# Side-chain preferences of an antibody Fv modelled against the SCAF4 RRM domain

The target was the RNA recognition motif (RRM) of human SR-related and CTD-associated factor 4 (SCAF4). The site was a largely acidic surface formed by two helices, a strand and the adjoining loops.

Target sequence: TTLWVGQLDKRTTQQDVASLLEEFGPIESINMIPPRGCAYIVMVHRQDAYRALQKLSRGNYKVNQKSIKIAWALN

Starting Fv: VH: QVQLVQSGAEVKKPGASVKVSCKAFGYTSLNVLMHWVRQAPGQGLEWVGWIGGFSGKANYAQKFQGRVTMTRDTSISTAYMELSRLRSDDTAVYYCARLTRDDGYYFIWGQGTMVTVSS VL: DIQMTQSPSSVSASVGDRVTIACRASESVSDRLNWYQQRPGKAPQLLIYAASNLKSGVPSRFSGSGSGTDFTLTINSLQPEDFATYYCQQEADHRLTFGGGTKLEIK

Predicted structure:
């Protein structure tokens, strides 16, 4: 149920990432990794994570005017 | 265990505004969505909207768009719902509700806040 | 928006009876369907979450079943305290949508 969101601008906050994902459902946790320009997000429900991945990976979604990437988190 | 305690009953006139508070007690913070639901006397349950625990952004039911504002103060673990330009048909009990992790994920509810709008 | 249709709107039954309440969603909600009991003047109380899981402390005479669009709440051997209004509620789209309620009255 963990998502990886990458290509984040250095100024991107936890609230910015949450704004992207909370419309798909409740978030359990967010772990921001600023040096790598990414964040790990655990959604409460696996189906919400799946829908977020499907929708956000298909479009040109931006956070702080920078296009993001989204994927299932690796181990 | 999380407990939600809401502010007391309000009596308002048409055209006024009301702000209901919902304070969370227990180990869990406001980092999970807080929903607001209302119930007019003798009627069913109606979703008003939610405020994001992490983002602080809200999503409202279309019926309330433009009249409702949901906010939070994480320093005191309190969420707020403000409804403006009140009408008599806004008379209802207003509930806050949020997910908990006890034995899975399900909603817990505040005790309700009666808002009466009368001329 | 997902619409929830609950039937019947009311039912009269006697203590000891078995009652079945149905809830239908306009589109699949998977298992994200909850059942509540509401007594007059009280907040709704959760009975069943995720279609079939009894909340801790809820008597075993309550059961839930279904997935997708069709769901059922069953109350076996009704007790006097079971006369209340029951609501189904979906959360699959994070917009909480409730059924219209079923009022269970003593015959």
């Amino acid at each position: 149920t963990t998502l990886w969101v990458g290509q984040l601008d250095k100024r991107t906050t936890q609230q910015d990432v949450a704004s992207l994902l909370e419309e798909f459902g409740p978030i359990e946790s967010i772990n921001m990794i600023p040096p790598r320009g990414c964040a790990y997000i655990v959604m409460v429900h696996r189906q919400d994570a799946y829908r977020a991945l499907q929708k956000l990976s298909r479009g040109n979604y931006k956070v702080n005017q920078k296009s993001i990437k989204i994927a299932w988190a690796l181990n | 265990q999380v407990q939600l305690v809401q502010s007391g009953a309000e009596v308002k006139k048409p055209g006024a505004s009301v702000k209901v508070s919902c304070k969370a007690f227990g180990y869990t913070s406001l980092n999970v969505l807080m929903h607001w639901v209302r119930q007019a006397p003798g009627q069913g349950l109606e979703w008003v909207g939610w405020i994001g625990g992490f983002s602080g952004k809200a999503n409202y039911a279309q019926k309330f768009q433009g009249r409702v504002t949901m906010t939070r103060d994480t320093s005191i673990s309190t969420a707020y719902m403000e409804l403006s330009r009140l009408r008599s048909d806004d008379t209802a009990v207003y509930y806050c509700a949020r997910l908990t992790r006890d034995d899975g994920y399900y909603f817990i509810w505040g005790q309700g806040t009666m808002v009466t709008v009368s001329s | 928006d997902i619409q929830m249709t609950q039937s019947p709107s009311s039912v009269s039954a006697s203590v000891g009876d078995r009652v079945t309440i149905a809830c239908r969603a306009s589109e699949s909600v998977s298992d994200r369907l909850n059942w509540y009991q509401q007594r007059p003047g009280k907040a709704p109380q959760l009975l069943i979450y995720a279609a079939s899981n009894l909340k801790s402390g809820v008597p075993s005479r309550f059961s839930g079943s279904g997935s997708g669009t069709d769901f059922t709440l069953t109350i076996n051997s009704l007790q006097p305290e079971d006369f209340a209004t029951y609501y189904c509620q979906q959360e699959a789209d994070h917009r909480l949508t409730f059924g219209g309620g079923t009022k269970l009255e003593i015959k």

Heavy- and light-chain residues carry the prefixes H: and L:, target residues have no prefix, and numbering is sequential along each chain. Nothing was measured experimentally; all structures and outcomes were computed predictions.

In the starting model, CDR-H2 met E22 on the first helix, CDR-H3 reached E28 and V44, and the light chain lay against the F24 to P26 turn and the stretch from H45 to R51. Each round applied one or more replacements to the parent, the most favored design up to that point.

## 1. Threonine at H:55

Replacement of S to T at position H:55 gave a poorer predicted binder. H:S55 had rested against A18 and S19 while hydrogen-bonding to E22 through both its backbone and its side chain. Threonine retained the hydroxyl, so its extra methyl group may have crowded the helix, although the variant could not be placed reliably.

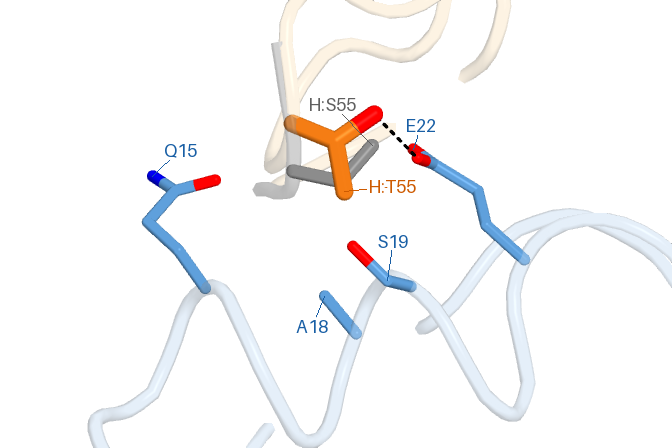
S to T at H:55 beside Q15, A18, S19 and E22, with the old side chain in gray, the new one in orange and target residues in blue. The close-ups each come from a single predicted structure, whose polar contacts are dashed; the description keeps to bonds found in a majority of the models.

## 2. Glutamate at H:101

Changing R to E at position H:101 was predicted to be tolerated, scoring about level with the parent, which was retained. The CDR-H3 arginine had formed a salt bridge with E28, whereas glutamate found no stable partner. Elsewhere, H:L99 left P26 and L:H94 gained packing against D48. The small effect of reversing the charge suggested that the bridge contributed little in this parent.

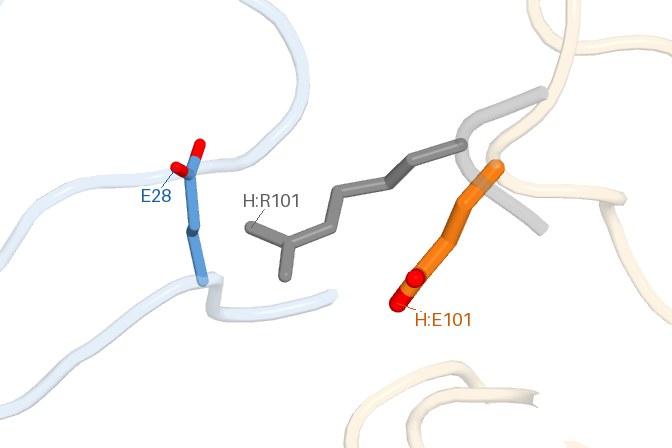
R to E at H:101, shown with E28.

## 3. Arginine at H:55

The calculation disfavored S to R at position H:55. A positive charge might have complemented E22, but no dependable complex emerged. Arginine was probably too long for the space beside A18 and S19, where serine had supplied a short-range hydrogen bond to E22.

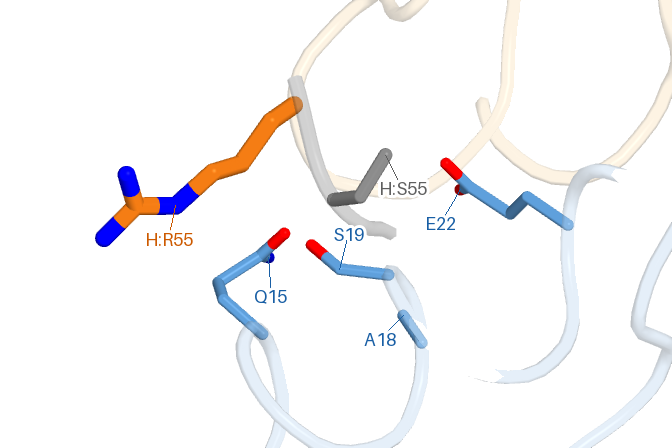
S to R at H:55, with Q15, A18, S19 and E22.

## 4. Leucine at H:55

With S to L at position H:55, the design scored below the parent. Its placement was uncertain, but leucine added bulk and lacked the hydroxyl that had bonded to E22. Together with threonine and arginine, it pointed to a need for a very small polar residue.

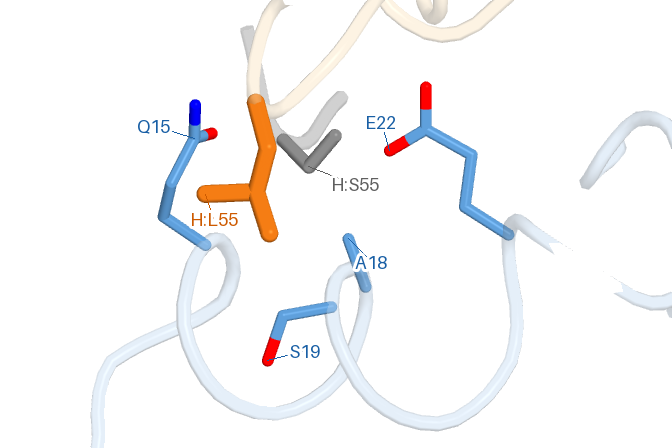
S to L at H:55, with Q15, A18, S19 and E22.

## 5. Phenylalanine at L:94

Replacement of H to F at position L:94 was predicted to be damaging. The CDR-L3 histidine had lain across F24, G25 and P26, hydrogen-bonding to D48 and the F24 backbone. The variant had no well-defined docking geometry; a larger, nonpolar ring plausibly suited these polar groups less well.

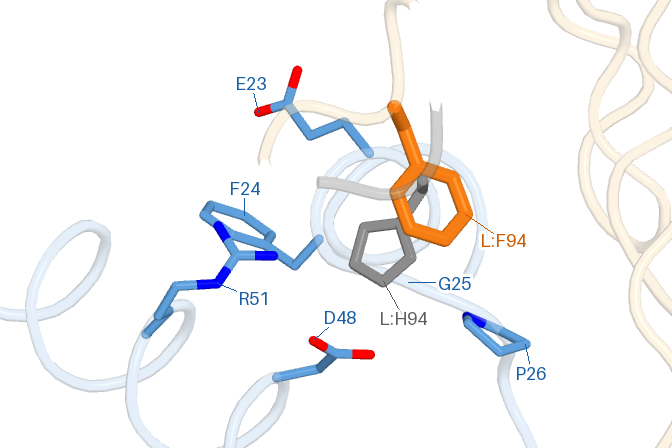
H to F at L:94, near E23 to P26, D48 and R51.

## 6. Positions H:54, L:32 and L:92

Combining F to R at position H:54, R to I at position L:32 and A to V at position L:92 produced a poorer predicted binder. H:F54 had covered a patch including A18, I27 and I30, L:R32 had engaged H45 and formed a salt bridge with D48, and L:A92 had grazed R51. Placing a charge on nonpolar surface and removing the bridge were both plausible costs, but the new complex was too uncertain to interpret.

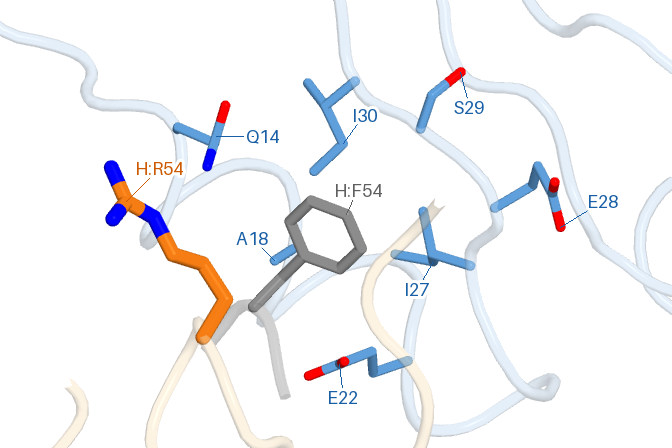
F to R at H:54, superimposed on the parent's pose near A18, E22, I27 and I30.

## 7. Positions H:57, H:101 and L:32

The set of K to H at position H:57, R to K at position H:101 and R to L at position L:32 was disfavored. The old residues had contacted S19, E28 and the H45/D48 pair, respectively; their successors could not be located with confidence. Since H:101 had tolerated charge reversal, the loss of L:R32 was a likelier cause, though it was not isolated.

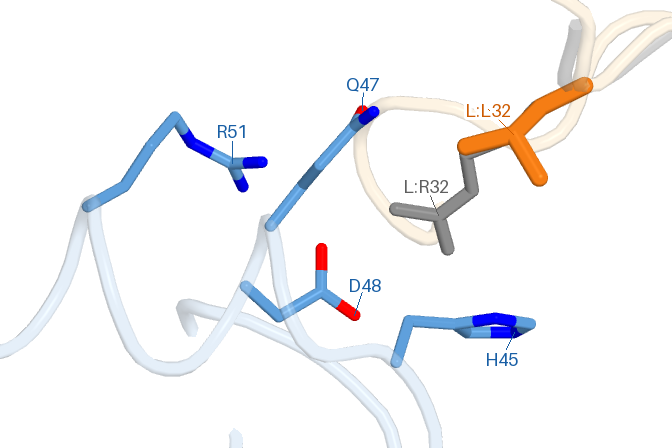
R to L at L:32, overlaid on the parent's pose with H45, Q47, D48 and R51.

## 8. Leucine at H:105

Replacement of Y to L at position H:105 was predicted to be strongly advantageous, and the variant became the parent. Tyrosine had hydrogen-bonded to E28 and leaned on V44, while leucine kept only the V44 contact. H:R101 lost its packing against E28 but kept the salt bridge, and L:R32 no longer lay close to the like-charged R51. A compact aliphatic group may have matched valine better, although the contacts did not explain so large a gain.

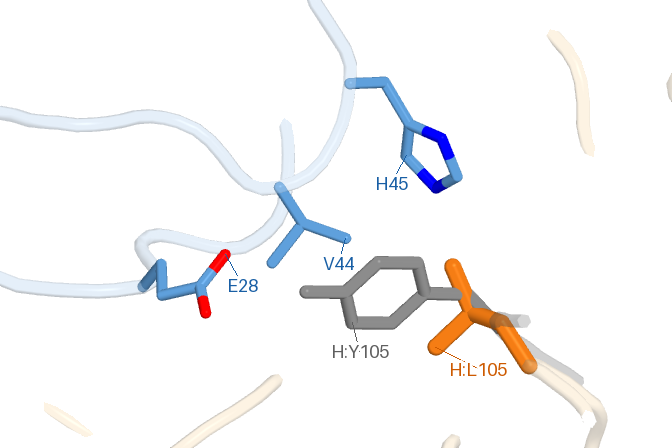
Y to L at H:105, with E28, V44 and H45.

## 9. Positions H:53, H:54 and H:101

A variant carrying G to Y at position H:53, F to V at position H:54 and R to K at position H:101 scored below the new parent. H:Y53 lost glycine's backbone hydrogen bond to E22, and H:K101 only brushed E28. H:V54 sat against Q15 and A18, giving up the E22 bond and the ring's coverage of I27, E28 and I30. New contacts between H:N31 and I27 apparently did not compensate.

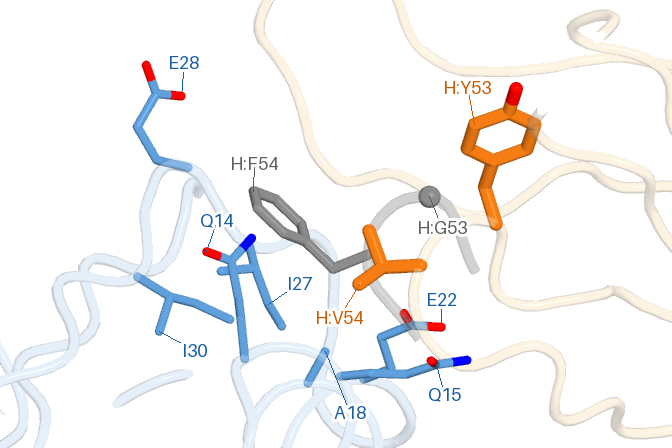
F to V at H:54 and G to Y at H:53, near Q15, A18, E22, I27 and I30.

## 10. Positions H:33, H:50 and H:54

Together, L to V at position H:33, W to H at position H:50 and F to Y at position H:54 were strongly disfavored. The original side chains had covered E22 and P26, E23, and the I27/I30 patch, respectively. No reliable arrangement was obtained. Shrinking two residues may have loosened the packing, while tyrosine may have brought a hydroxyl onto nonpolar surface.

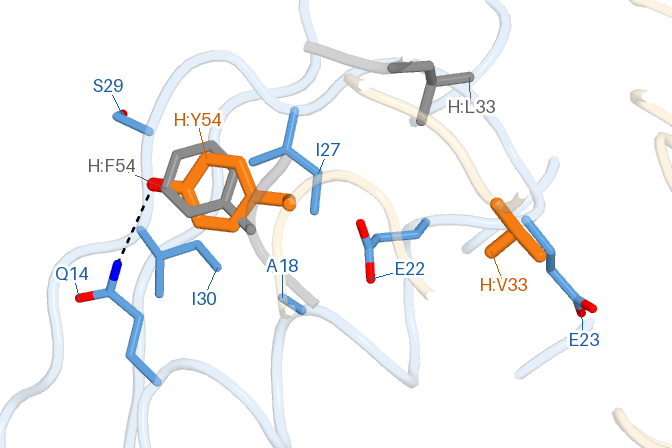
F to Y at H:54 and L to V at H:33, near A18, E22, E23, I27 and I30.

## 11. Alanine at H:50

Changing W to A at position H:50 gave a far poorer predicted binder. The tryptophan had rested against E23, and without it the Fv had no trustworthy placement. The indole probably filled space beside the helix and may also have supported the neighboring loops, roles that a methyl group could not fill.

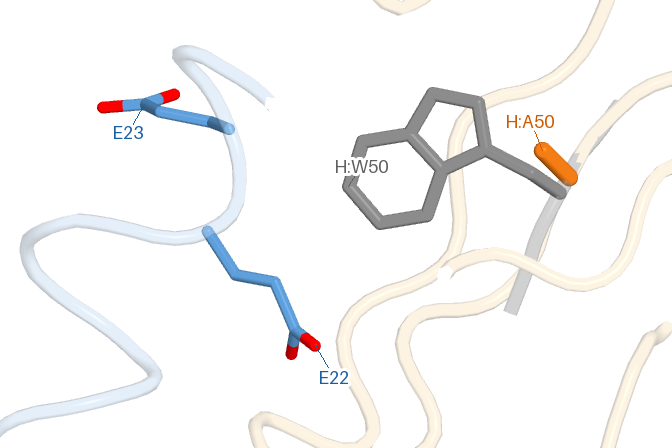
W to A at H:50, mapped onto the parent's pose beside E22 and E23.

## 12. Positions H:58, H:107 and L:30

The calculation favored the combination of A to P at position H:58, F to W at position H:107 and S to D at position L:30, and all three were carried forward. Neither heavy-chain position contacted the target consistently, and L:30 remained at the fringe of Q47. Elsewhere, L:D31 gained a hydrogen bond to Q47, the L:A92 backbone gained one to R51, and H:L105 reached H45. The contact of H:F54 with Q14 and the hydrogen bond from L:R32 to H45 were lost. The benefit therefore seemed indirect, perhaps arising from loop positioning.

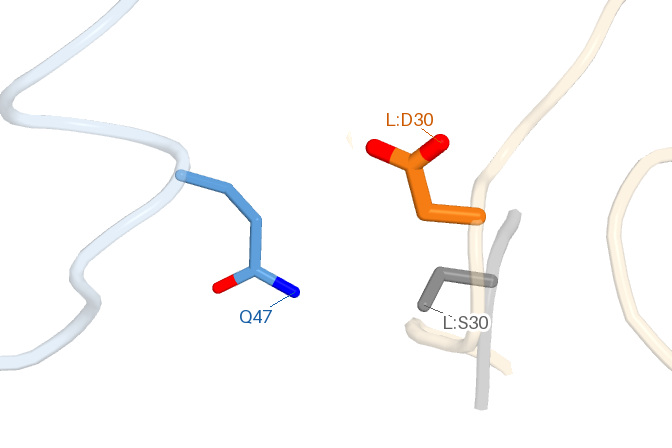
S to D at L:30, shown with Q47.

## 13. Positions H:33, L:92 and L:94

With L to P at position H:33, A to F at position L:92 and H to T at position L:94, the design scored above the parent and succeeded it. H:P33 exchanged leucine's contact with E22 for one with P26, which H:V32 also reached as H:L99 withdrew. L:F92 kept the backbone bond to R51 and added packing, consistent with the tendency of aromatic rings to pair with arginine. L:T94 gave up histidine's hydrogen bonds to the target backbone, and L:R32 again approached R51. The new packing may have outweighed these costs, but no single replacement could be credited.

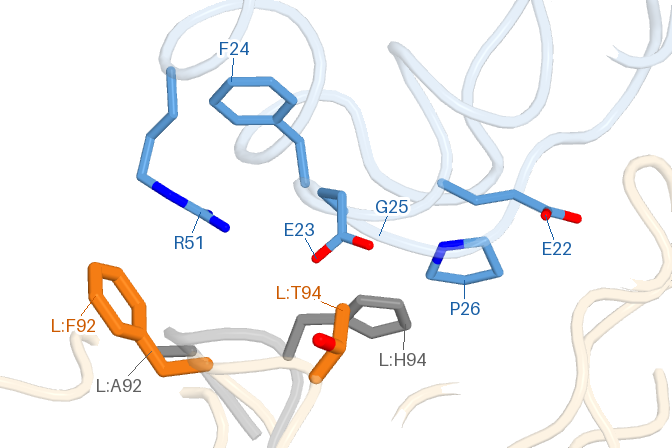
H to T at L:94 and A to F at L:92, with E22 to P26 and R51.

## 14. Positions H:99, L:32 and L:92

Introducing L to D at position H:99, R to K at position L:32 and F to I at position L:92 was predicted to be severely damaging. In the parent, H:L99 had skimmed P26 and H45, L:R32 had engaged H45, Q47 and D48, and L:F92 had lain against R51. The variant's geometry was unresolved. Possible costs included another acid near an acidic surface, lysine's more limited hydrogen bonding and the missing aromatic ring.

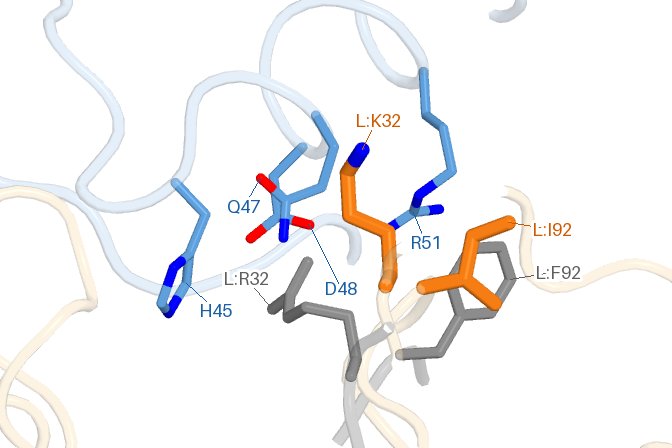
R to K at L:32 and F to I at L:92, with H45, Q47, D48 and R51.

## 15. Positions H:31, H:101 and H:107

The variant with N to K at position H:31, R to D at position H:101 and W to Y at position H:107 scored far below the parent. H:31 remained peripheral and H:107 stayed out of contact, while H:D101 lost the E28 salt bridge and H:L105 left V44. Some packing was gained at Q14, G25 and P26. Because glutamate had been tolerated at H:101 in an earlier parent, charge repulsion alone was an insufficient explanation; a disturbance of CDR-H3 was possible.

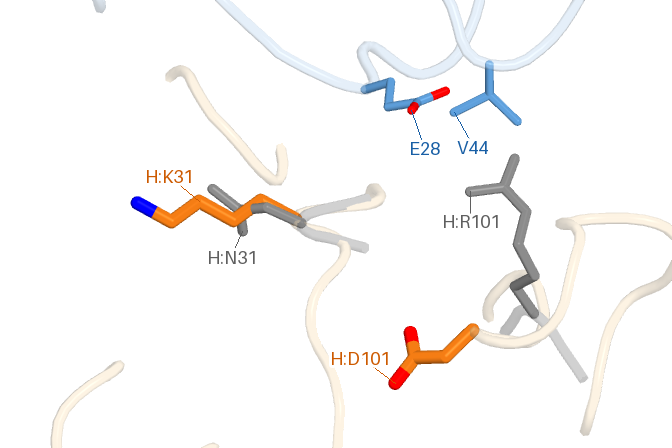
R to D at H:101 and N to K at H:31, with E28 and V44.

## 16. Positions H:32, H:55 and L:32

A much poorer predicted binder resulted from V to W at position H:32, S to N at position H:55 and R to H at position L:32. The replacements put at risk the packing at P26, the hydroxyl bond to E22 and the salt bridge to D48, and no convincing complex was obtained. The result agreed with the earlier enlargements of H:55, although any of the three could have contributed.

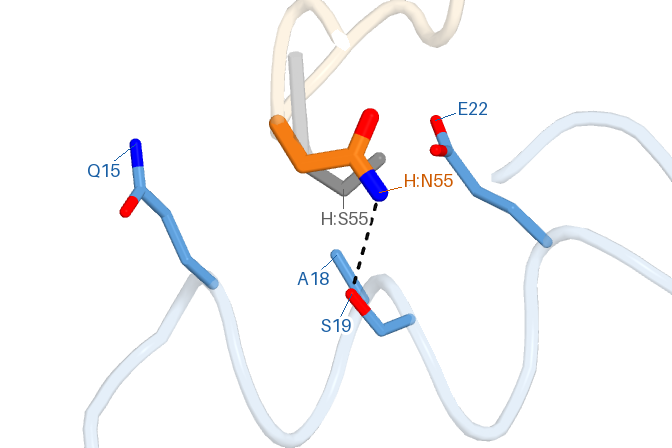
S to N at H:55, with Q15, A18, S19 and E22.

## 17. Phenylalanine at H:33

Replacement of P to F at position H:33 was disfavored, and the parent was kept. Phenylalanine extended proline's contact with P26 to E22 and G25, and L:T94 also settled against G25. These added contacts did not explain the decline; proline may have held CDR-H1 in a more suitable shape.

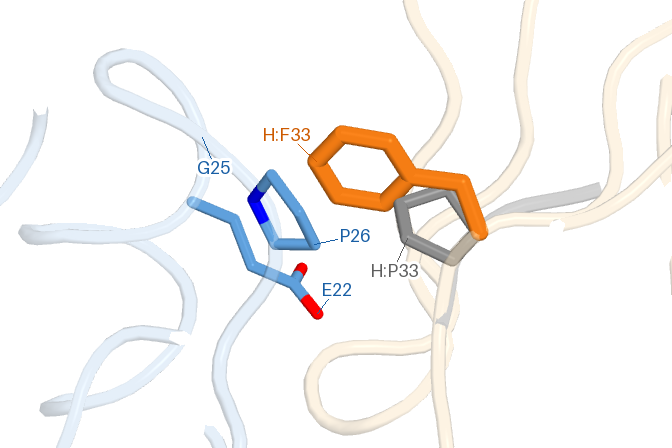
P to F at H:33, with E22, G25 and P26.

## The resulting design and the preferences of the site

The best design overall came from round 13 and scored far above the start, carrying the replacements of rounds 8, 12 and 13.

Final Fv: VH: QVQLVQSGAEVKKPGASVKVSCKAFGYTSLNVPMHWVRQAPGQGLEWVGWIGGFSGKPNYAQKFQGRVTMTRDTSISTAYMELSRLRSDDTAVYYCARLTRDDGLYWIWGQGTMVTVSS VL: DIQMTQSPSSVSASVGDRVTIACRASESVDDRLNWYQQRPGKAPQLLIYAASNLKSGVPSRFSGSGSGTDFTLTINSLQPEDFATYYCQQEFDTRLTFGGGTKLEIK

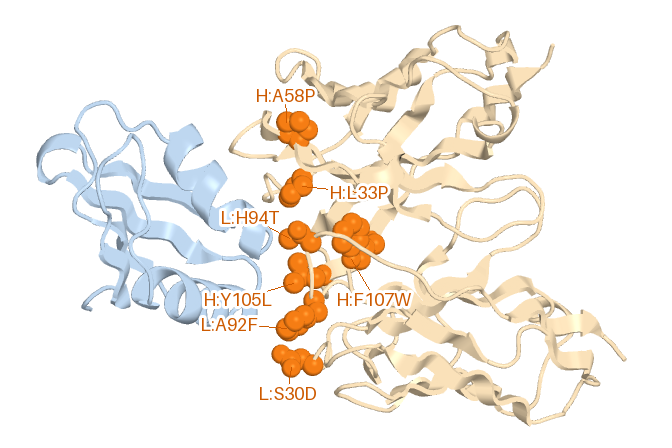
The final complex, with the target in pale blue, the Fv in pale orange and side chains differing from the start as orange spheres.

The predictions favored an interface built around E22, which accepted hydrogen bonds from the backbones of H:G53, H:F54 and H:S55. Single replacements most clearly supported a small serine at H:55, a bulky tryptophan at H:50, leucine over tyrosine at H:105 facing V44, and proline over phenylalanine at H:33 facing P26.

Combined replacements gave less direct support for phenylalanine at H:54 over I27 and I30, arginine at L:32 beside Q47 and D48, and an aromatic residue at L:92 against R51. A modest polar residue, histidine or threonine, suited L:94. The H:R101 salt bridge to E28 persisted, although it had appeared dispensable in the starting design.

The calculation disfavored enlarging H:55, truncating H:50 and placing phenylalanine at H:33 or L:94, as well as every combination that replaced H:F54 or L:R32. Overall, it appeared to favor side chains that fitted the local shape over those that simply added contacts or complementary charge.